Researcher: The binder covers a surface of helix, strand and loop on the EcoEI R protein C-terminal domain-containing protein from a Saprospiraceae bacterium.

Target: MLTKLKTIDPSKVRRLEGKILDADNLDGICENCLFDIEYEAGPGLIKKLELKSYSQSTINNILFSTKFKNQFKAYLANANNMNSFEYIFNSKKVNDLNFIKSKFKELFQQDNYKIYDDINNVNPGLWNSLGINDIGDFAFMVDNLDQNLYKFIDILN

Starting minibinder: SRELAELYDRAAEVYLEAVRAFDGSDPSPELRDKLRDAIALLEGLDPDSFDDEEFRKAVIAYVALLVVLHELRRQQ

Computed backbone of the complex, before any changes:
Amino acid sequence: MLTKLKTIDPSKVRRLEGKILDADNLDGICENCLFDIEYEAGPGLIKKLELKSYSQSTINNILFSTKFKNQFKAYLANANNMNSFEYIFNSKKVNDLNFIKSKFKELFQQDNYKIYDDINNVNPGLWNSLGINDIGDFAFMVDNLDQNLYKFIDILN
Amino acid sequence: SRELAELYDRAAEVYLEAVRAFDGSDPSPELRDKLRDAIALLEGLDPDSFDDEEFRKAVIAYVALLVVLHELRRQQ
Repeated sequence: MLTKLKTIDPSKVRRLEGKILDADNLDGICENCLFDIEYEAGPGLIKKLELKSYSQSTINNILFSTKFKNQFKAYLANANNMNSFEYIFNSKKVNDLNFIKSKFKELFQQDNYKIYDDINNVNPGLWNSLGINDIGDFAFMVDNLDQNLYKFIDILN
Repeated sequence: SRELAELYDRAAEVYLEAVRAFDGSDPSPELRDKLRDAIALLEGLDPDSFDDEEFRKAVIAYVALLVVLHELRRQQ
């Protein structure tokens, strides 16, 4: 597990445990939520990394908790596009990327895709970066596991 | 776990020594070896037992030590 992290260029690591939001005080968005690692993934491309050590059984429930959802919304509210952050799961606890994506699909679908509106109110630029113009576009991409919408999910071996 | 907590404390001490060296304090001659030893101990941990907080701490500590070791190598 940790030996894969040796492929990370240490000169690309920027900050540890910083605030997710770059801007002050977005309405309805967790102000004090922290990312784990901020990393330069390419020239001018900065990513905030979120580390998760959840089993499959834990994932079935925890992704729908208020705490998880509030943090997830903070990443979405701050992102310029879906390359701006990444959720990285411990492969020793879960090694089924399709399962994890299906659970984020359920999260996106909650309350008739309400999260679309929640983010659109404070960061419509994220949806614009995906070509999403309304909740119908969002629902279509969610339901079809669009590769650009779900690219934030990864597993660390 | 107690093993990870003790290792995290050790990693934090070595990290702080490295940071003070970058702020102008003279590092011990053994700092580089201490960093490599702490890195090796973190690599030896079994991630199967990590809860979410332990996983986060282990990865963050590991990355932090890699960063400061890189900086010490660059300055030499």

What does that surface offer?

Modeller: The binder's third helix lies along the target's nonpolar Leu2, Leu5, Pro10, Val13, Ile37 and Leu51. Around these sit charged target residues, including Lys6, Glu17, Asp36 and Lys92. All the structures and binding changes we discuss come from a model's assessment of each variant's interface, not from measurement.

Researcher: Round one makes Asp51Glu and Ile60Val in the binder. Asp51 grazes the target's Ser53 and Lys93, while Ile60 rests against its Glu17 and Asp36. What happens?

Modeller: Predicted binding is essentially unchanged, so the start remains the working design. Glu51 has no stable partner. Val60 keeps the old contacts and adds target Leu16, suggesting that a smaller nonpolar group also fits.

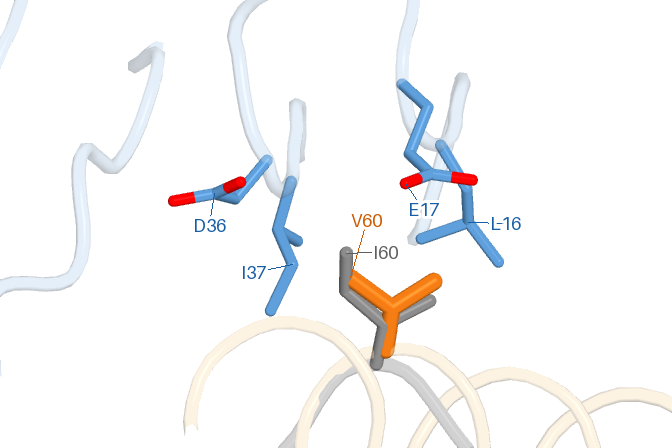
Ile60Val near Leu16, Glu17, Asp36 and Ile37, with the old side chain gray, the new one orange and target residues blue. Each close-up shows one of several predicted models, with close polar atoms joined by dashes; some don't hold up in repeat predictions, and the text doesn't count them.

Researcher: What about Pro47Tyr with Leu66Arg? Pro47, in a loop, touches target Met1 and Lys92; Leu66, on the third helix, hardly reaches target Leu5 and Pro10.

Modeller: The modelled interface improves, and both mutations are kept. Tyr47 covers target Met1 and Leu2, and its backbone hydrogen-bonds to Asn90. Arg66 lies against target Lys6 and Pro10 and bonds to the backbone of Leu5, Lys6 and Ile8. Arginine suits the exposed carbonyls at a helix end, though either mutation could account for the gain.

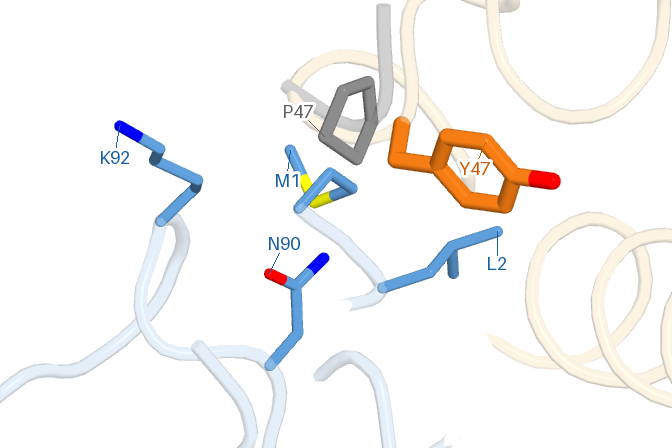
Pro47Tyr beside target Met1, Leu2, Asn90 and Lys92.

Researcher: Next come Phe55Leu and Ile60Asp, both on the third helix. Phe55 sits among target Leu51, Lys52, Ser53, Asn90 and Leu156, and Ile60 touches Glu17.

Modeller: Predicted binding is reduced. Leu55 reaches only target Met1 and Leu51, and Asp60 puts a negative charge beside Glu17. Lost packing and repulsion may both contribute.

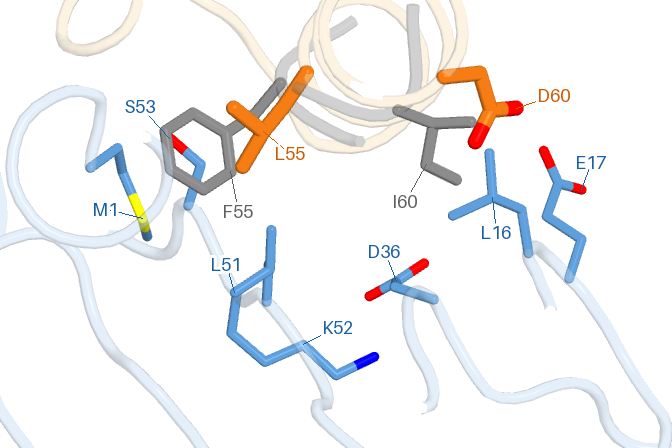
Phe55Leu and Ile60Asp with target residues including Met1, Glu17 and Leu51.

Researcher: And Tyr47Ser, Asp52Glu and Val67Asn? Tyr47 holds target Met1, Leu2 and Asn90. Asp52 bonds to the target's Ser53 backbone and touches Tyr54, while Val67 meets its Pro10 and Val13.

Modeller: The calculation disfavors them. Ser47 loses steady contact, and Glu52 touches target Ser53 and Tyr54 without the hydrogen bond. Asn67 keeps Val13 and bonds to the Pro10 backbone, which apparently cannot offset the losses around the binder's loop.

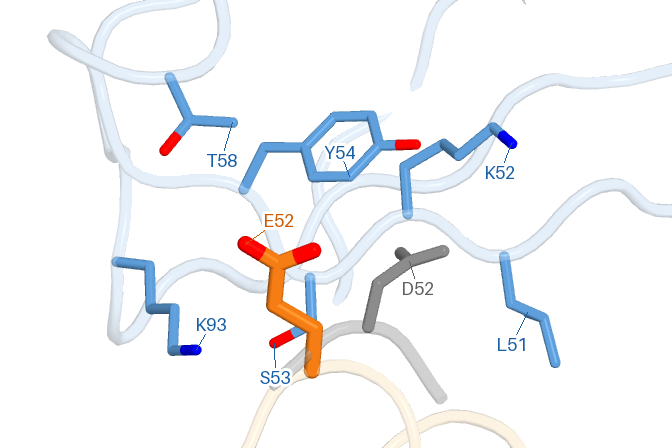
Asp52Glu near target Lys52, Ser53 and Tyr54.

Researcher: Round five combines Asp52Met, Tyr62Ser and Arg66Lys. Asp52 and Arg66 both bond to the target backbone, and Tyr62 leans on target Leu2.

Modeller: This variant is far less likely to bind, by the model. It cannot be placed reliably, so there are no new contacts to interpret. Removing hydrogen-bonding groups and an aromatic ring together may cost too much.

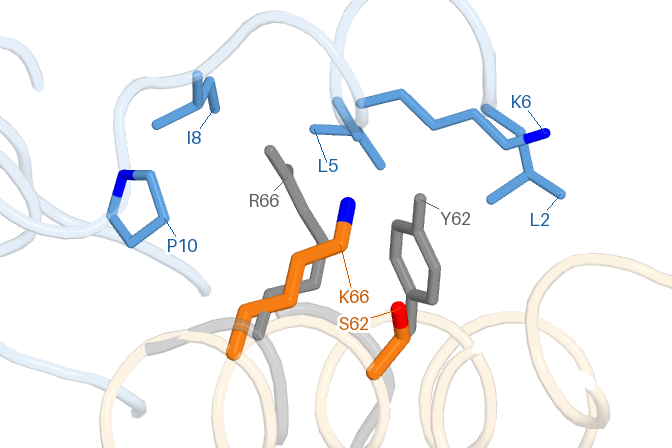
Arg66Lys and Tyr62Ser with target Leu2, Leu5, Lys6, Ile8 and Pro10.

Researcher: How do Tyr47Trp and Asp52Thr fare? They replace the ring on target Met1 and Leu2 and the acid by Ser53 and Tyr54.

Modeller: The modelled interface deteriorates. Trp47 touches target Leu2 and Leu5 but lacks the Asn90 bond, while Thr52 keeps the Ser53 bond and loses Tyr54. The binder's Phe55 also leaves target Asn90 and Leu156, so the pair may disturb how this region sits.

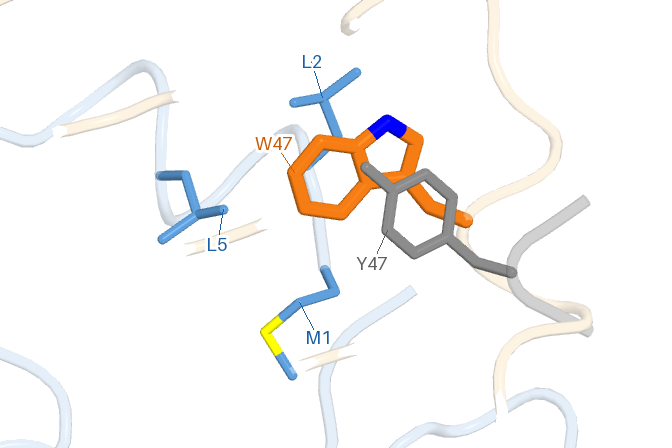
Tyr47Trp beside target Met1, Leu2 and Leu5.

Researcher: Then Phe55Met, at the site between target Leu51, Asn90 and Leu156, with Ala64Phe, where alanine just brushes target Leu16?

Modeller: Predicted binding is reduced. Phe64 does settle against Leu16, but Met55 touches only target Met1, Ser53 and Asn90. As with leucine, the likely problem is that methionine cannot reproduce the ring's broad contact.

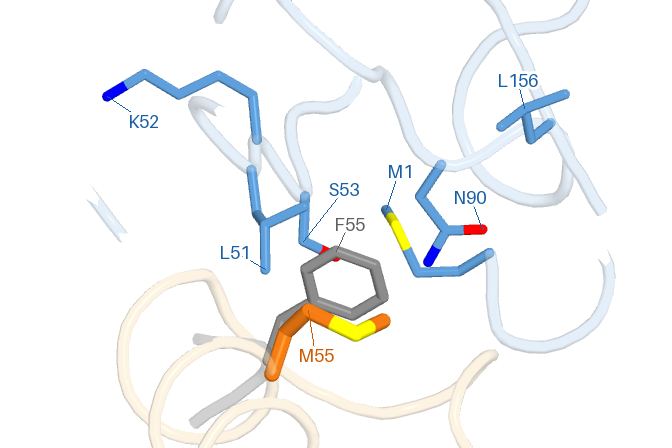
Phe55Met among target Met1, Leu51, Ser53, Asn90 and Leu156.

Researcher: Round eight brings Asp48Glu and Tyr62Phe. Asp48 rests on target Lys92, and Tyr62 on Leu2.

Modeller: The calculation favors this pair, which joins the working design. Glu48 stays on Lys92, and Phe62 touches target Lys6 as well as Leu2. A ring without a hydroxyl may better suit leucine and the carbon stem of lysine, but the mutations' effects are not separated.

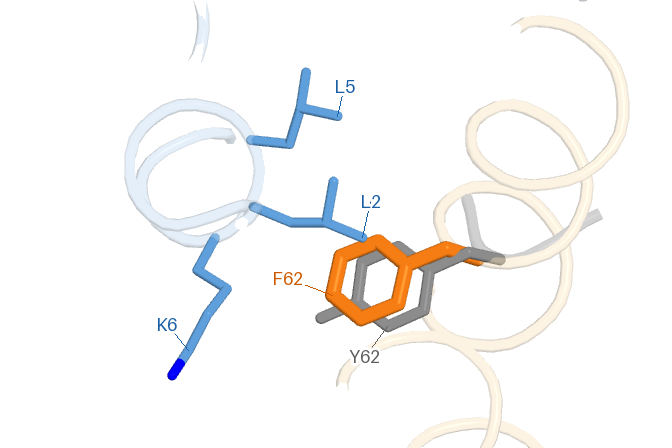
Tyr62Phe beside target Leu2, Leu5 and Lys6.

Researcher: What of Glu43Leu and Arg56Gln? Glu43, on the second helix, forms a salt bridge with target Lys6. Arg56 pairs with target Asp36 and Glu50, though close to the positive Lys52.

Modeller: Predicted binding is greatly reduced, and no dependable arrangement emerges. Neither replacement can form a salt bridge, which suggests that charge pairing helps position the binder.

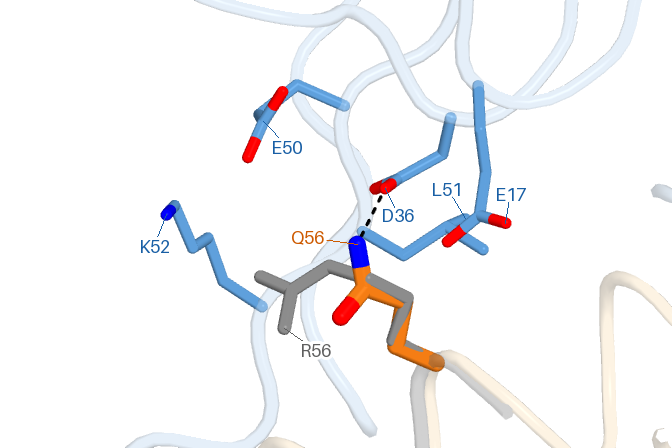
Arg56Gln with target Glu17, Asp36, Glu50 and Lys52.

Researcher: And Glu43Asp with Phe62Leu? Both old residues contact target Lys6, and Phe62 also covers Leu2.

Modeller: The modelled interface deteriorates sharply. Asp43 preserves the salt bridge, though not the packing, whereas Leu62 has no lasting contact. The missing ring is the likelier cause.

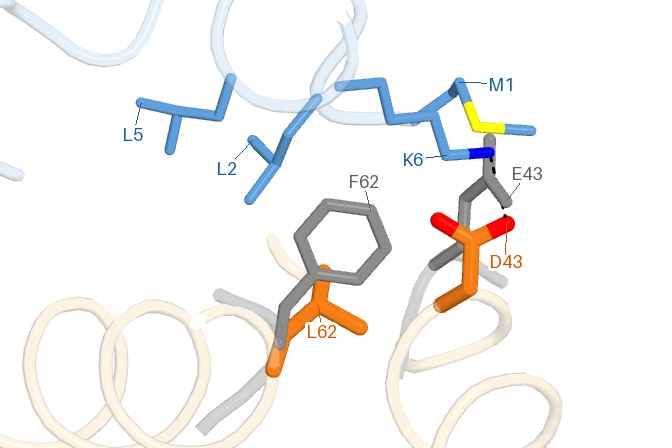
Glu43Asp and Phe62Leu near target Met1, Leu2, Leu5 and Lys6.

Researcher: Round eleven has Ser49Gln and Ile60Asn. Ser49 skims target Lys93, and Ile60 lies across Leu16, Glu17 and Asp36.

Modeller: They are strongly disfavored by the calculation. Gln49 finds no stable partner, and Asn60 exchanges the packing for a hydrogen bond to target Glu17. Taken with valine and aspartate earlier, this suggests that binder position 60 needs a nonpolar group despite the charges nearby.

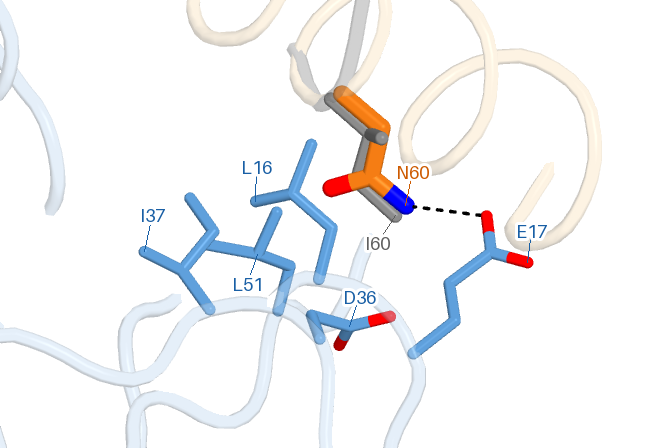
Ile60Asn beside target Leu16, Glu17 and Asp36.

Researcher: Next are Tyr47Leu, at the contact with target Met1, Leu2 and Asn90, and Ala64Ile, at the edge of target Leu16.

Modeller: By the model, binding becomes much less likely. Ile64 reaches Leu16 and Leu47 keeps its backbone bond to Asn90, but no longer covers Met1 and Leu2. The binder's Glu48 also loses target Lys92, and its Arg56 loses Glu50. Tyrosine's shape plausibly matters beyond the backbone bond.

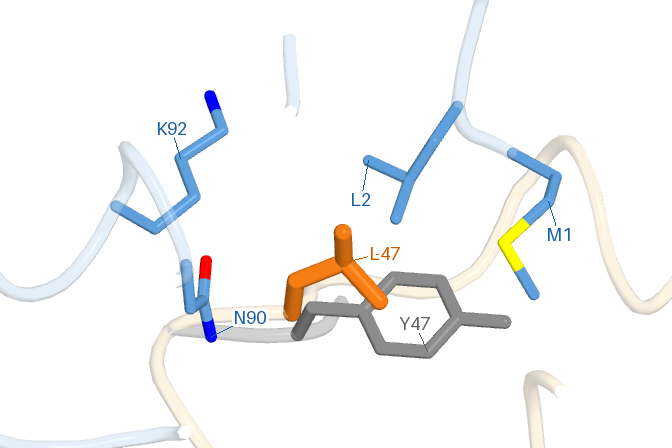
Tyr47Leu near target Met1, Leu2, Asn90 and Lys92.

Researcher: How about Glu43Asp, Phe50Leu and Asp52Gln? Glu43 pairs with target Lys6, and the Phe50 backbone bonds to target Ser53 and Lys93. Asp52 now pairs with target Lys52, besides contacting Ser53 and Tyr54.

Modeller: Predicted binding is improved, and all three enter the working design. Asp43 keeps its salt bridge and adds a bond to the target's Leu2 backbone. Leu50 retains the backbone bonds. Gln52 bonds to the backbone of target Leu51 and Ser53 while touching Lys52 and Tyr54. The binder's Arg56 trades target Glu50 for Glu17 and moves away from Lys52. The added hydrogen bonds and eased repulsion may help, but no single mutation can take the credit.

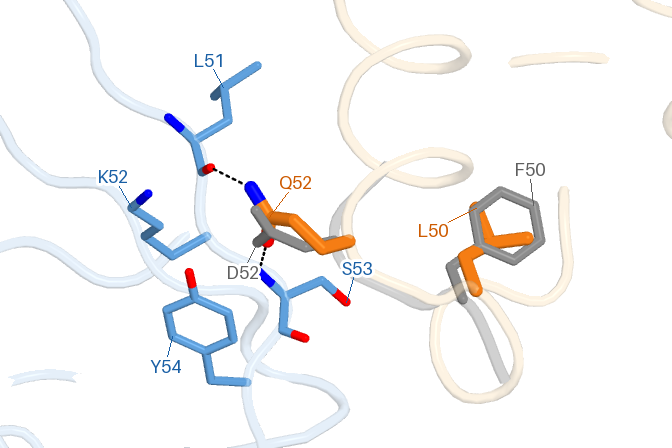
Asp52Gln and Phe50Leu along target Leu51, Lys52, Ser53 and Tyr54.

Researcher: Round fourteen makes Glu48Lys and Arg56Leu. Glu48 touches target Lys92, and Arg56 bridges Glu17 and Asp36.

Modeller: The modelled interface deteriorates. Lys48 still touches Lys92, while Leu56 rests on target Asp36 and Leu51 without salt bridges. Leaving those acids unpaired probably hurts, as may setting lysine beside lysine.

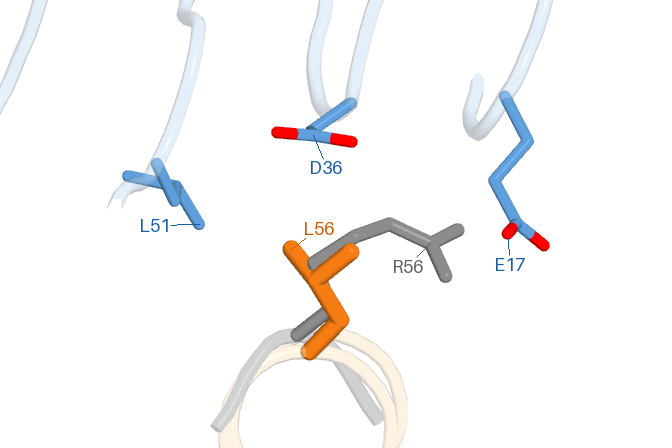
Arg56Leu beside target Glu17, Asp36 and Leu51.

Researcher: Farther along the third helix, what do His70Tyr and Glu71Lys do? His70 meets target Pro10 and Ser11; Glu71 has no regular contact.

Modeller: Predicted binding stays about level, and neither is kept. Tyr70 covers the same residues, and Lys71 remains unengaged.

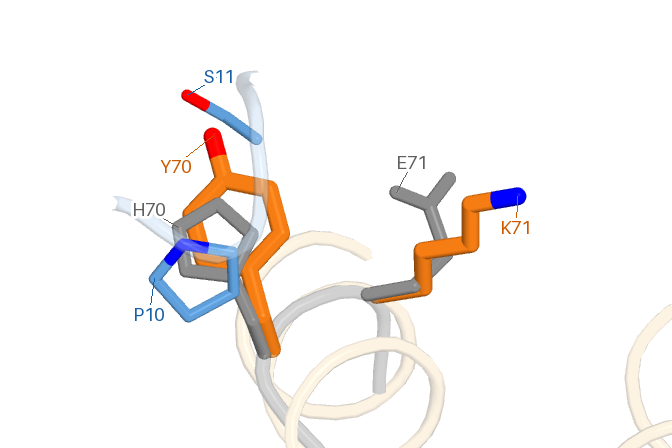
His70Tyr and Glu71Lys with target Pro10 and Ser11.

Researcher: And His70Tyr at that same contact with Leu4Tyr, on the first helix and off the interface?

Modeller: The calculation shows no real preference, so the working design stands. Tyr4 stays clear of the target, and Tyr70 again lies on Pro10 and Ser11.

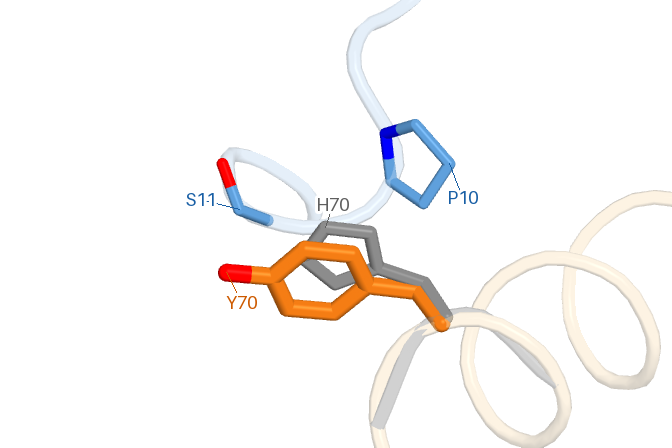
His70Tyr beside target Pro10 and Ser11.

Researcher: What if His70Tyr comes with Lys57Arg, where the lysine has no steady target partner?

Modeller: The modelled interface is much the same, and neither is adopted. Arg57 finds no partner either, and Tyr70 repeats histidine's contacts. Either ring seems adequate there.

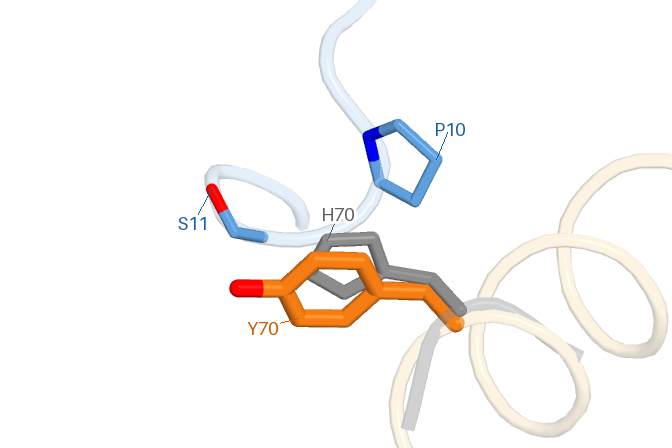
His70Tyr against target Pro10 and Ser11.

Researcher: Round eighteen combines Ile60Met, Phe62Tyr and Arg66Glu. Ile60 covers target Leu16, Glu17 and Asp36, Phe62 touches Leu2 and Lys6, and Arg66 bonds to the backbone around Lys6.

Modeller: Predicted binding is sharply reduced, with no trustworthy placement. Glutamate cannot donate arginine's hydrogen bonds, making it a plausible cause, although the other mutations may contribute.

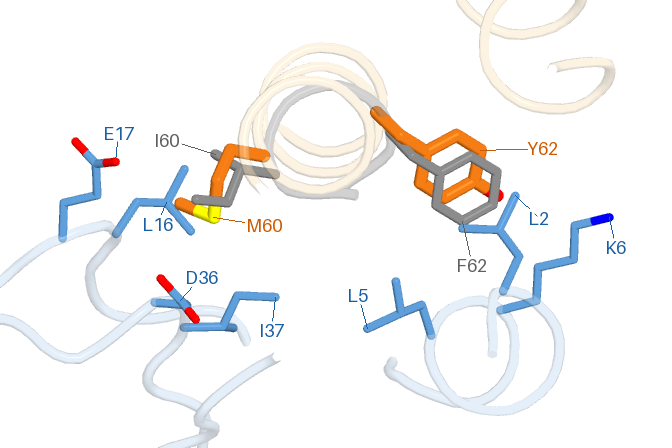
Ile60Met and Phe62Tyr with target residues including Leu2, Lys6, Leu16 and Glu17.

Researcher: Which design comes out best overall?

Modeller: The one from round thirteen, carrying Glu43Asp, Pro47Tyr, Asp48Glu, Phe50Leu, Asp52Gln, Tyr62Phe and Leu66Arg. Its predicted binding is greatly improved over the start, and its interface is modelled with confidence.

Final sequence: SRELAELYDRAAEVYLEAVRAFDGSDPSPELRDKLRDAIALLDGLDYESLDQEEFRKAVIAFVALRVVLHELRRQQ

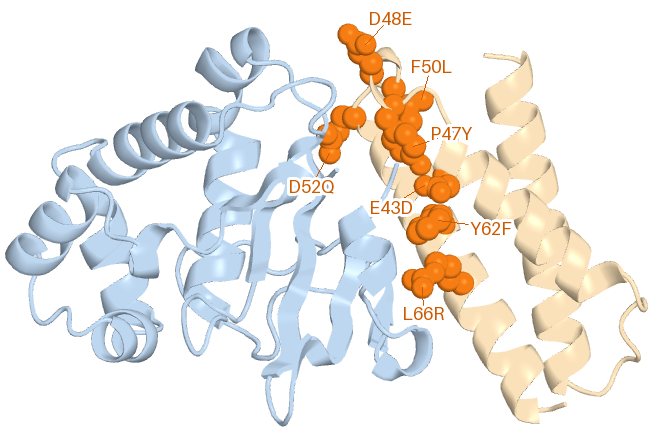
The whole final complex, with the target pale blue, the binder pale orange and side chains that differ from the start as orange spheres.

Researcher: So what does this target want from a binder?

Modeller: The predictions favor well-fitted rings: Tyr47 on target Leu2, Phe55 between target Leu51, Asn90 and Leu156, and Phe62 on target Leu2 and Lys6. Binder position 60 suits isoleucine or valine, alongside the nonpolar contacts of Val59, Val63 and Val67.

They also favor side chains that hydrogen-bond to the target backbone, as Gln52 and Arg66 do, plus an acid at binder position 43 for target Lys6 and arginine at 56 for target Glu17 and Asp36. Binder position 70 accepts histidine or tyrosine.

They disfavor nonaromatic replacements at binder positions 47, 55 and 62, tryptophan at 47, polar groups at 60, and losing arginine at 56 or 66. Because the mutations come in combinations, each of these preferences remains an inference.